The starting design is a 94-residue minibinder that rests its third and fourth helices against a response regulator receiver protein from Sandaracinus amylolyticus. All structures and binding effects here come from computation, not measurement.

Target sequence: MAVSRPVELEDLPAWRAHVLVATADAAERASIADALRKDGHLVSVVEDGVELLEHLDGADPTSRAQLVLADVELDGFTGLEVLGMTDGTPGRPPIVLLSSRVDLPMRGAARQFGAAALVPKPFDIDELRLLVGSMLRPHYRSPACAA

Starting design: DEITEELVKLLKEYIGDGMSDEDFEKFVDRLSEIIREALERAKIPDEFRRLDFKVMLYKFFRKIRRSLKEEGVDEDDVRSLFSRFIRLLARRRQ

Computed backbone of the complex, before any changes:
């Protein structure tokens, strides 16, 4: 079994999760949200770092996202600032940074504050979808896929 | 610790009746100066100084928020104070 979907999506239990997408660019935000919703995820969107921080700091466990995709280039606070500010908070979901900058200093900062991944921009939407899926279901549970 | 206790006492005064919005901003400015000087002494590279500054200031204020809640300060007042702080911190970046 080599490809991301060896059986039809509706034939397996969906790995449905709440994903928060934090990007300033409306077209990019819509593209990511649409793709993830087609994969069966519940997708919330925010447009800036203040809204992102408020979600991570204030949401109760039942409404908190289970995965965050955050652009570094956000108004208010950057995605990297929010990552650093929330580092060490109990129950913080994995945070994937989307960044046009992936040089050694950026990778170091992302690692220091515990980013789940650092994805360079521009990115392939299908690769992002696969990354999201891998972070939400680390093990296959369906016998049909294993066979 | 001891600094956190002093700051909690000052902020309870603000919430109750004693600290104006201007005094709150002065309070945040004083904290900012202390953290900025600490970062300078630690010779943090300029590239990361702003990031570390905001992270440290936010985390310190979050500790203050936790102490206010533990001392029984009304949750709506604590939320309002923290929301005010968040907006001030966001503007300092811009």
């Amino acid at each position: 079994m080599a490809v991301s979907r060896p059986v039809e999506l509706e034939d397996l239990p969906a790995w449905r999760a709440h994903v928060l997408v934090a990007t300033a660019d409306a077209a990019e935000r819509a593209s990511i949200a649409d793709a993830l919703r087609k994969d069966g995820h519940l997708v919330s969107v925010v447009e800036d770092g203040v809204e992102l921080l408020e979600h991570l700091d204030g949401a109760d466990p039942t409404s908190r996202a289970q995965l965050v995709l955050a652009d570094v280039e956000l108004d208010g606070f950057t995605g990297l600032e929010v990552l650093g500010m929330t580092d060490g908070t109990p129950g913080r979901p994995p945070i994937v940074l989307l960044s046009s900058r992936v040089d050694l200093p950026m990778r170091g900062a992302a690692r220091q504050f515990g980013a789940a991944a650092l994805v360079p921009k521009p990115f392939d939407i299908d690769e992002l979808r696969l990354l999201v899926g891998s972070m939400l279901r680390p093990h296959y549970r369906s016998p049909a896929c294993a066979a | 610790d001891e600094i956190t206790e002093e700051l909690v006492k000052l902020l309870k005064e603000y919430i109750g009746d004693g600290m104006s919005d201007e005094d709150f901003e002065k309070f945040v400015d004083r904290l900012s100066e202390i953290i900025r000087e600490a970062l300078e002494r630690a010779k943090i590279p300029d590239e990361f100084r702003r990031l570390d500054f905001k992270v440290m200031l936010y985390k310190f204020f979050r500790k203050i928020r936790r102490s206010l809640k533990e001392e029984g300060v009304d949750e709506d007042d604590v939320r309002s104070l923290f929301s005010r702080f968040i907006r001030l911190l966001a503007r300092r970046r811009q």

On binder helix 3, L51, V55 and Y58 cover a largely nonpolar surface that includes target L53, L80, G84, M85 and F113. Binder Y58 also hydrogen-bonds to target D57, which forms a salt bridge with binder R65. On helix 4, I86, L89 and A90 gather around target F77.

Each round mutates the parent sequence, meaning the best design so far, and is judged against it. Mutations carry forward only when the prediction improves.

## Round 1

Problem: Rate V55->N, Y58->R and F82->R together: helps, hurts, or neutral?

Solution: Hurts, by a large predicted margin. No reliable bound structure emerges, so the new contacts are unknown. Binder V55 and Y58 lie against target G84, L53 and M85 in the parent sequence, and polar or charged replacements probably suit that surface poorly.

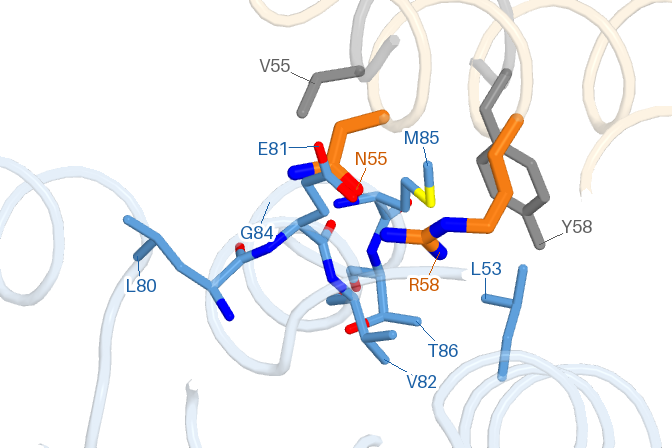
V55->N and Y58->R, overlaid on the parent sequence's pose near target L53, G84 and M85, with old side chains gray, new ones orange and target residues blue. The close-ups each come from a single predicted structure, whose polar contacts are dashed; the text follows the consensus of the predictions, so the two can differ.

## Round 2

Problem: Do D52->Y, K63->R and S83->R cost us anything in binding to the target?

Solution: No, predicted binding improves, and all three enter the parent sequence. Binder D52 only grazes target F113, whereas Y52 lies against target F113 and Q112 and hydrogen-bonds to the latter. Binder positions 63 and 83 make no lasting contact before or after, so the aromatic ring is the likeliest contributor, though it is not tested alone.

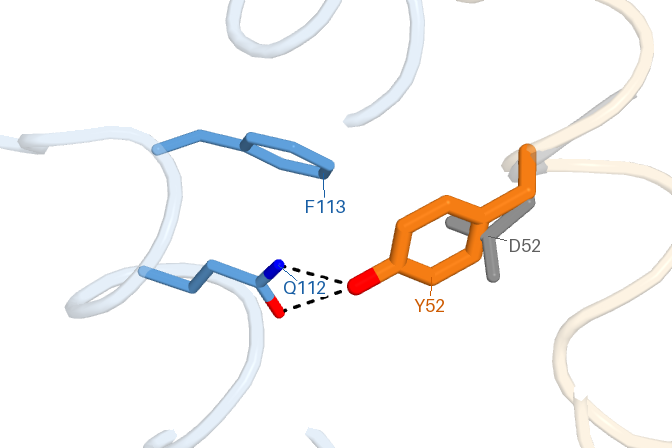
D52->Y beside target Q112 and F113.

## Round 3

Problem: Characterise the binding outcome of R65->K, F82->K and I86->W.

Solution: Greatly impaired binding is predicted. Binder K65 loses arginine's salt bridge to target D57, which K82, like F82, only brushes. W86 extends beyond target F77 to L53 and E54. The lost bridge or the bulky ring may be responsible; wider contact does not guarantee a better fit.

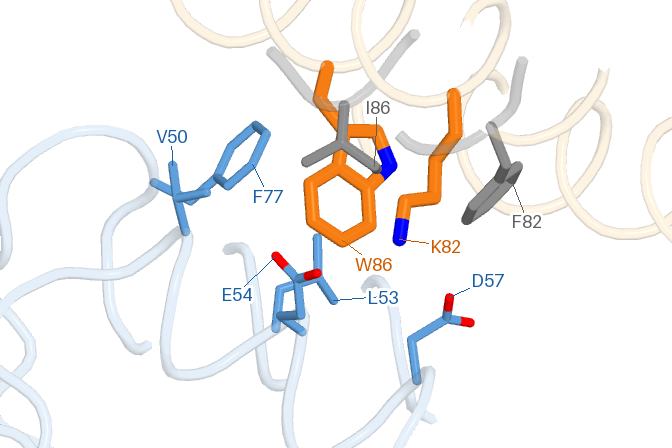
I86->W and F82->K near target L53, E54, D57 and F77.

## Round 4

Problem: Rate Y52->S, Y58->Q and L89->I: helps, hurts, or neutral?

Solution: Hurts badly, as modelled. Binder S52 loses hold of target Q112 and F113. Q58 keeps target M85 but gives up L53 and the hydrogen bond to D57. Binder I89 still meets target F77, so the missing aromatic rings are the likelier cause.

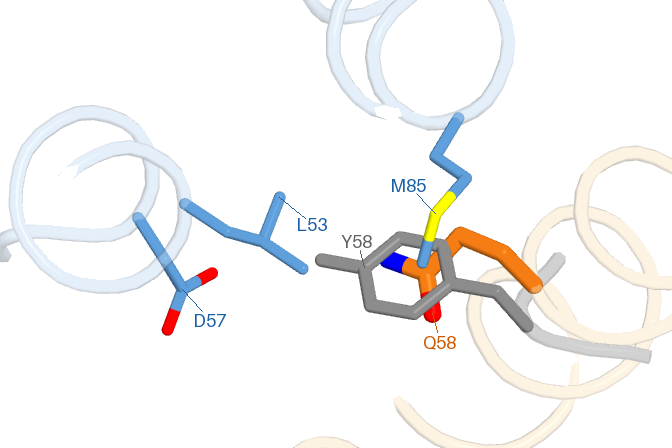
Y58->Q with target L53, D57 and M85.

## Round 5

Problem: Do Y58->W, K59->R and R65->H cost us any binding?

Solution: Yes, predicted binding falls. Binder W58 still covers target L53 and M85, but its hydrogen bond moves from target D57 to the M85 backbone. R59 trades lysine's backbone hydrogen bond at target D87 for one at G84, and pairs with the D87 charge. Binder H65 loses the salt bridge to target D57, suggesting that polar contacts to this aspartate are hard to replace.

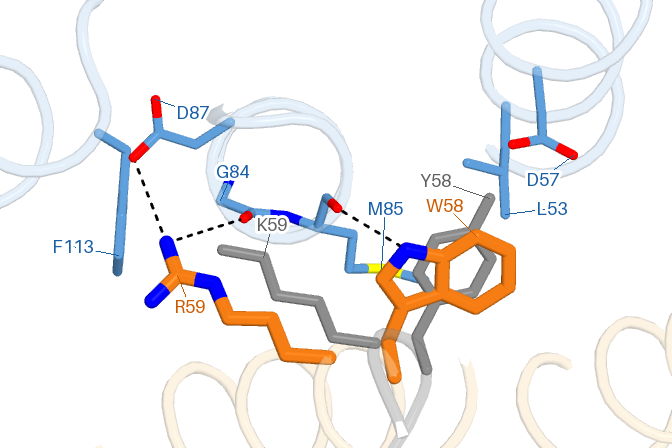
Y58->W and K59->R near target L53, D57, G84, M85 and D87.

## Round 6

Problem: Characterise the binding outcome of V55->A and R93->L.

Solution: Computed binding is impaired. Binder A55 keeps target G84 but exchanges M85 for F113, while L93 loses arginine's contact with target G76. Alanine may fill the space less well than valine, although the two mutations cannot be separated here.

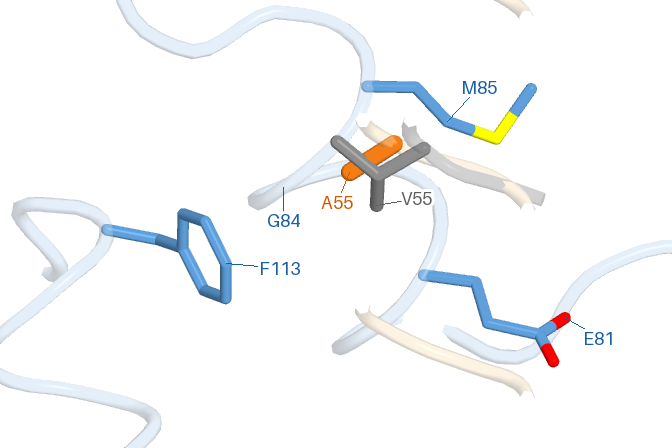
V55->A among target E81, G84, M85 and F113.

## Round 7

Problem: Rate K59->N and R62->N: helps, hurts, or neutral?

Solution: About neutral in the prediction, so the parent sequence stays. Binder N59 drops the hydrogen bond to the target D87 backbone, and N62 drops arginine's links to target D57 and T89. Either these contacts matter little, or new ones compensate: binder K54 reaches the target G76 backbone, and binder R87 pairs with target E54.

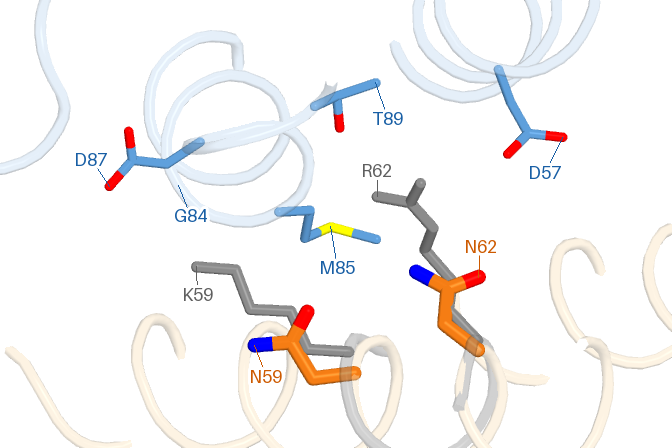
R62->N and K59->N near target D57, M85, D87 and T89.

## Round 8

Problem: Is there a binding cost to R65->H, L89->G and A90->V?

Solution: Yes, weaker binding is expected. Binder H65 again lacks the salt bridge to target D57, and G89, with no side chain, hardly reaches target F77. V90 keeps alanine's contacts with target G76 and F77, which points toward the other two mutations.

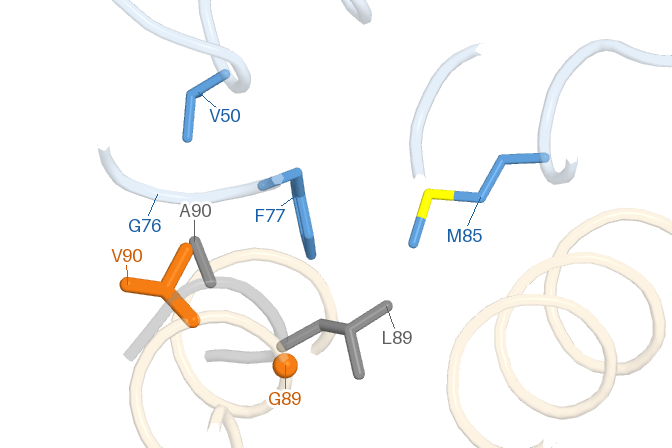
A90->V and L89->G beside target G76 and F77.

## Round 9

Problem: Characterise the binding outcome of I15->V, S80->A and I86->V.

Solution: Predicted binding is essentially unchanged, and none is kept. Binder positions 15 and 80 have no stable target contact in either form. V86 meets target F77 as isoleucine does, so a slightly smaller branched side chain appears sufficient.

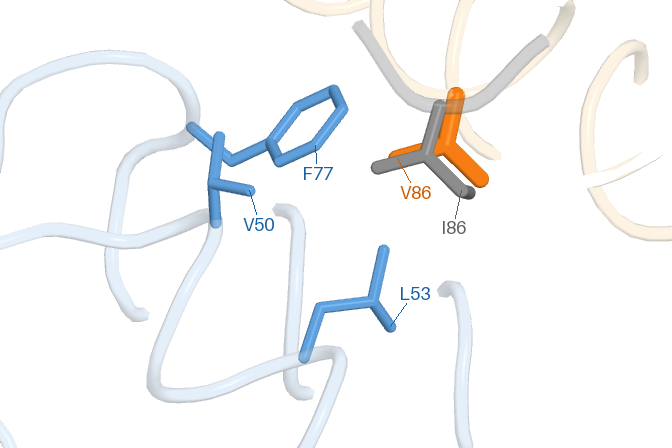
I86->V with target V50, L53 and F77.

## Round 10

Problem: Rate V55->F, R65->K and I86->G: helps, hurts, or neutral?

Solution: Hurts severely in the prediction, leaving no dependable pose to inspect. The old contacts suggest possible reasons: phenylalanine may crowd target G84 and M85, lysine may again miss target D57, and glycine removes a side chain from target F77.

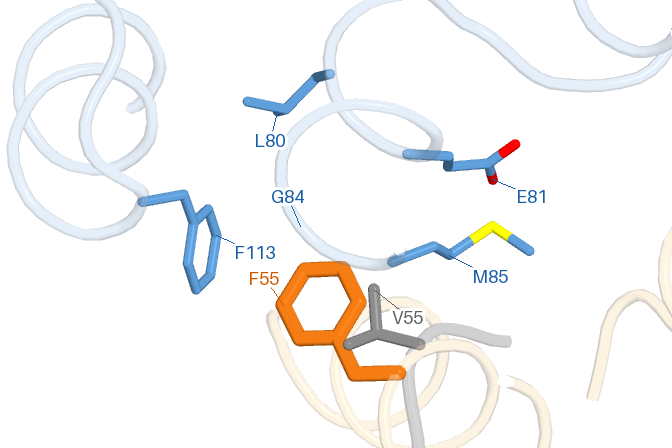
V55->F near target E81, G84, M85 and F113.

## Round 11

Problem: Do A90->L and R93->Q cost us anything in binding?

Solution: No cost; modelled binding holds, and the parent sequence stays. Binder L90 adds target V50 to alanine's contacts with G76 and F77. Q93 leaves target G76 and hydrogen-bonds to target E81. Position 90 seems to have spare room, with no evident reward for filling it.

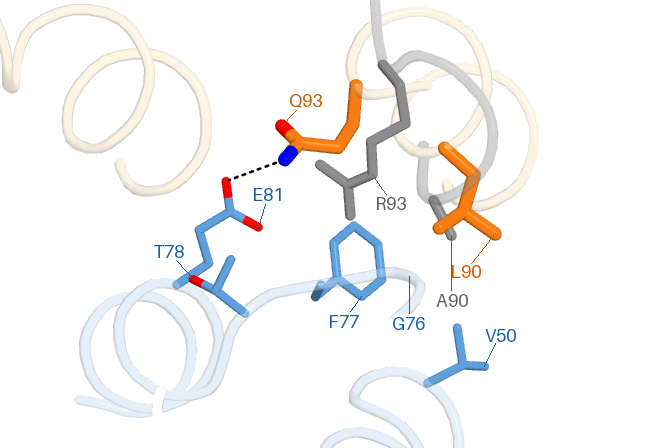
A90->L and R93->Q near target V50, G76, F77 and E81.

## Round 12

Problem: Characterise the binding outcome of L51->R and K59->F.

Solution: Impaired binding is predicted. Binder L51 nestles against target L80, E81 and F113, whereas arginine only skims target E81 and P105. Binder K54 also loses its salt bridge to target E81. F59 swaps a hydrogen bond to the target D87 backbone for contact with M85. Since round 7 tolerates losing that bond, placing a charge in leucine's largely nonpolar site is the likelier problem.

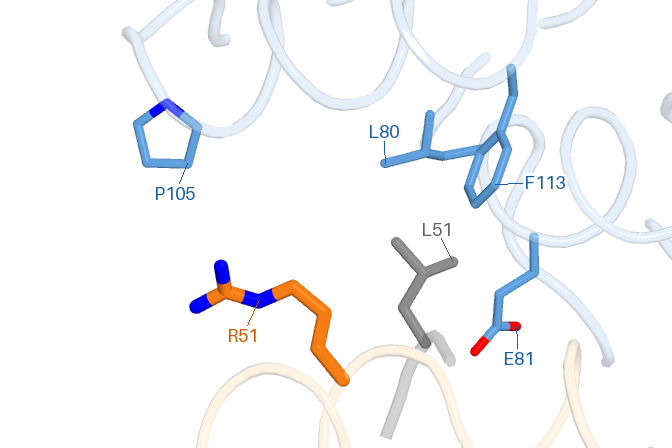
L51->R among target L80, E81, P105 and F113.

## Round 13

Problem: Rate F82->W and A90->T: helps, hurts, or neutral?

Solution: Roughly neutral as computed, and neither is kept. Binder W82 gives up only a glancing contact with target D57, while T90 sits on target G76 and F77 as alanine does. Little changes at the interface, which fits the result.

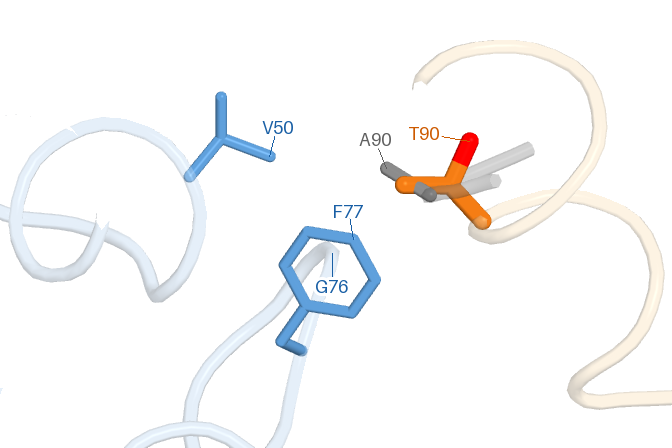
A90->T beside target V50, G76 and F77.

## Round 14

Problem: Do K54->R and L89->I cost us any binding?

Solution: No, they bring a predicted gain, and both join the parent sequence. Binder R54 retains lysine's packing and salt bridge with target E81, adding contact with target F77 and a hydrogen bond to the G76 backbone. Its broad, flat charged group can serve several partners at once, which plausibly explains the gain. Binder I89 touches target F77 as leucine does and may also contribute, as may a new salt bridge from binder R87 to target E54.

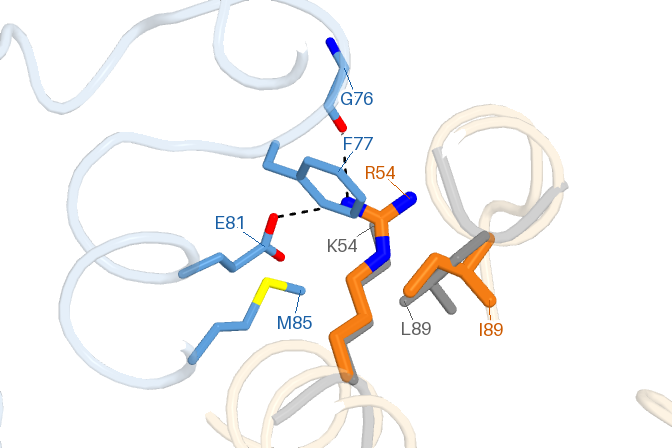
K54->R and L89->I with target G76, F77, E81 and M85.

## Round 15

Problem: Characterise the binding outcome of L39->A, R66->A and F82->S.

Solution: Improved binding is predicted, and all three carry forward. Binder positions 39 and 66 make no lasting target contact either way, and S82, like F82, only grazes target D57. These contacts do not explain the gain. The effect may be indirect, since binder R62 now hydrogen-bonds to the target D87 backbone and binder I86 reaches target E54.

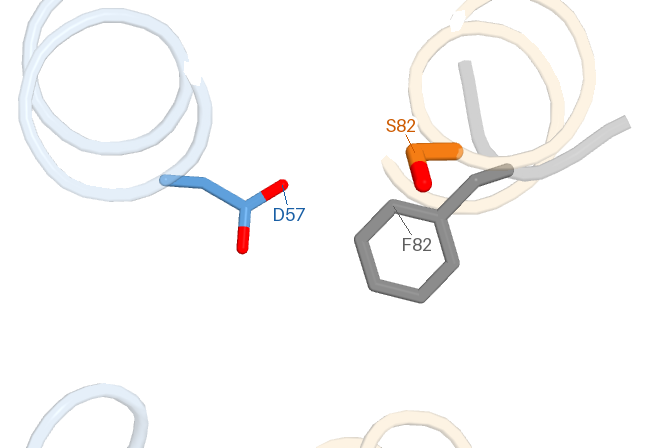
F82->S near target D57.

## Round 16

Problem: Rate R54->I and I86->H: helps, hurts, or neutral?

Solution: Hurts, according to the prediction. Binder I54 touches target F77 and M85 but cannot make arginine's polar links to target G76 and E81. H86 gains a hydrogen bond to target D57 while leaving target F77. Either loss could outweigh the new contacts.

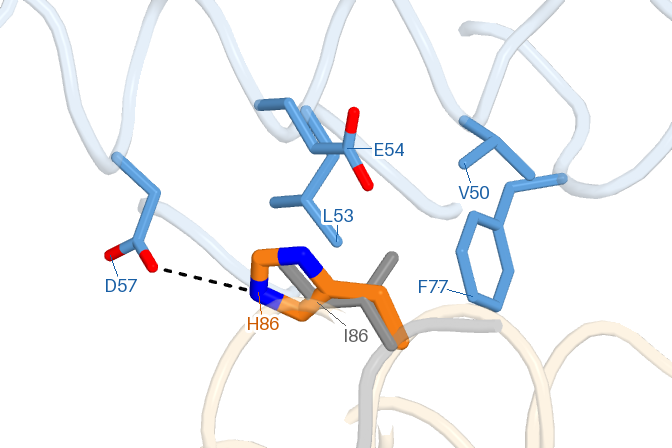
I86->H among target L53, E54, D57 and F77.

## The final design

The best design comes from round 15 and is predicted to bind far better than the start. It carries L39->A, D52->Y, K54->R, K63->R, R66->A, F82->S, S83->R and L89->I.

Final sequence: DEITEELVKLLKEYIGDGMSDEDFEKFVDRLSEIIREAAERAKIPDEFRRLYFRVMLYKFFRRIRASLKEEGVDEDDVRSLSRRFIRLIARRRQ

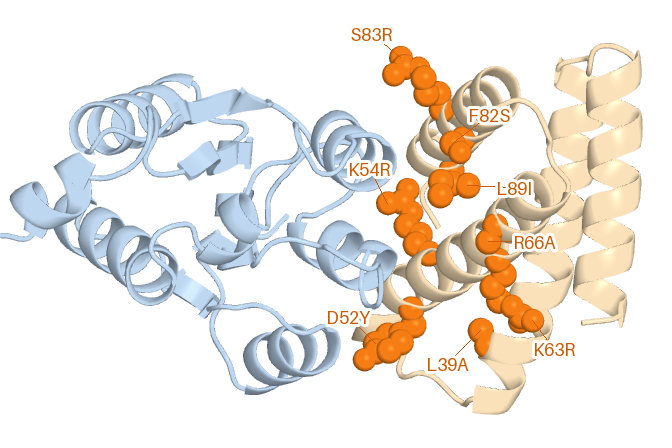
The whole final complex, with the target pale blue, the binder pale orange and side chains that differ from the start as orange spheres.

## What this target wants

Every round combines mutations, so preferences at single positions are inferences. On binder helix 3, the predictions favor leucine at 51 and valine at 55 against target L80, G84 and F113. They also favor tyrosines that both pack and hydrogen-bond: Y52 at target Q112 and F113, and Y58 at target L53, M85 and D57.

Around that core, arginine suits the target's acidic residues, notably binder R54 at target E81 and binder R65 at target D57. Binder R83 and R87 also pair with target E54 in the final model. On helix 4, medium aliphatic side chains are favored around target F77: isoleucine or valine at 86, and isoleucine or leucine at 89. Binder positions 59, 62, 90 and 93 look more forgiving.

The predictions argue against a charge at binder position 51, stripping the ring from 52, a nonpolar residue at 54, glycine at 86 or 89, and tryptophan or histidine at 86. They also favor leaving binder V55, Y58 and R65 in place, since every variant that replaces one of them fares worse.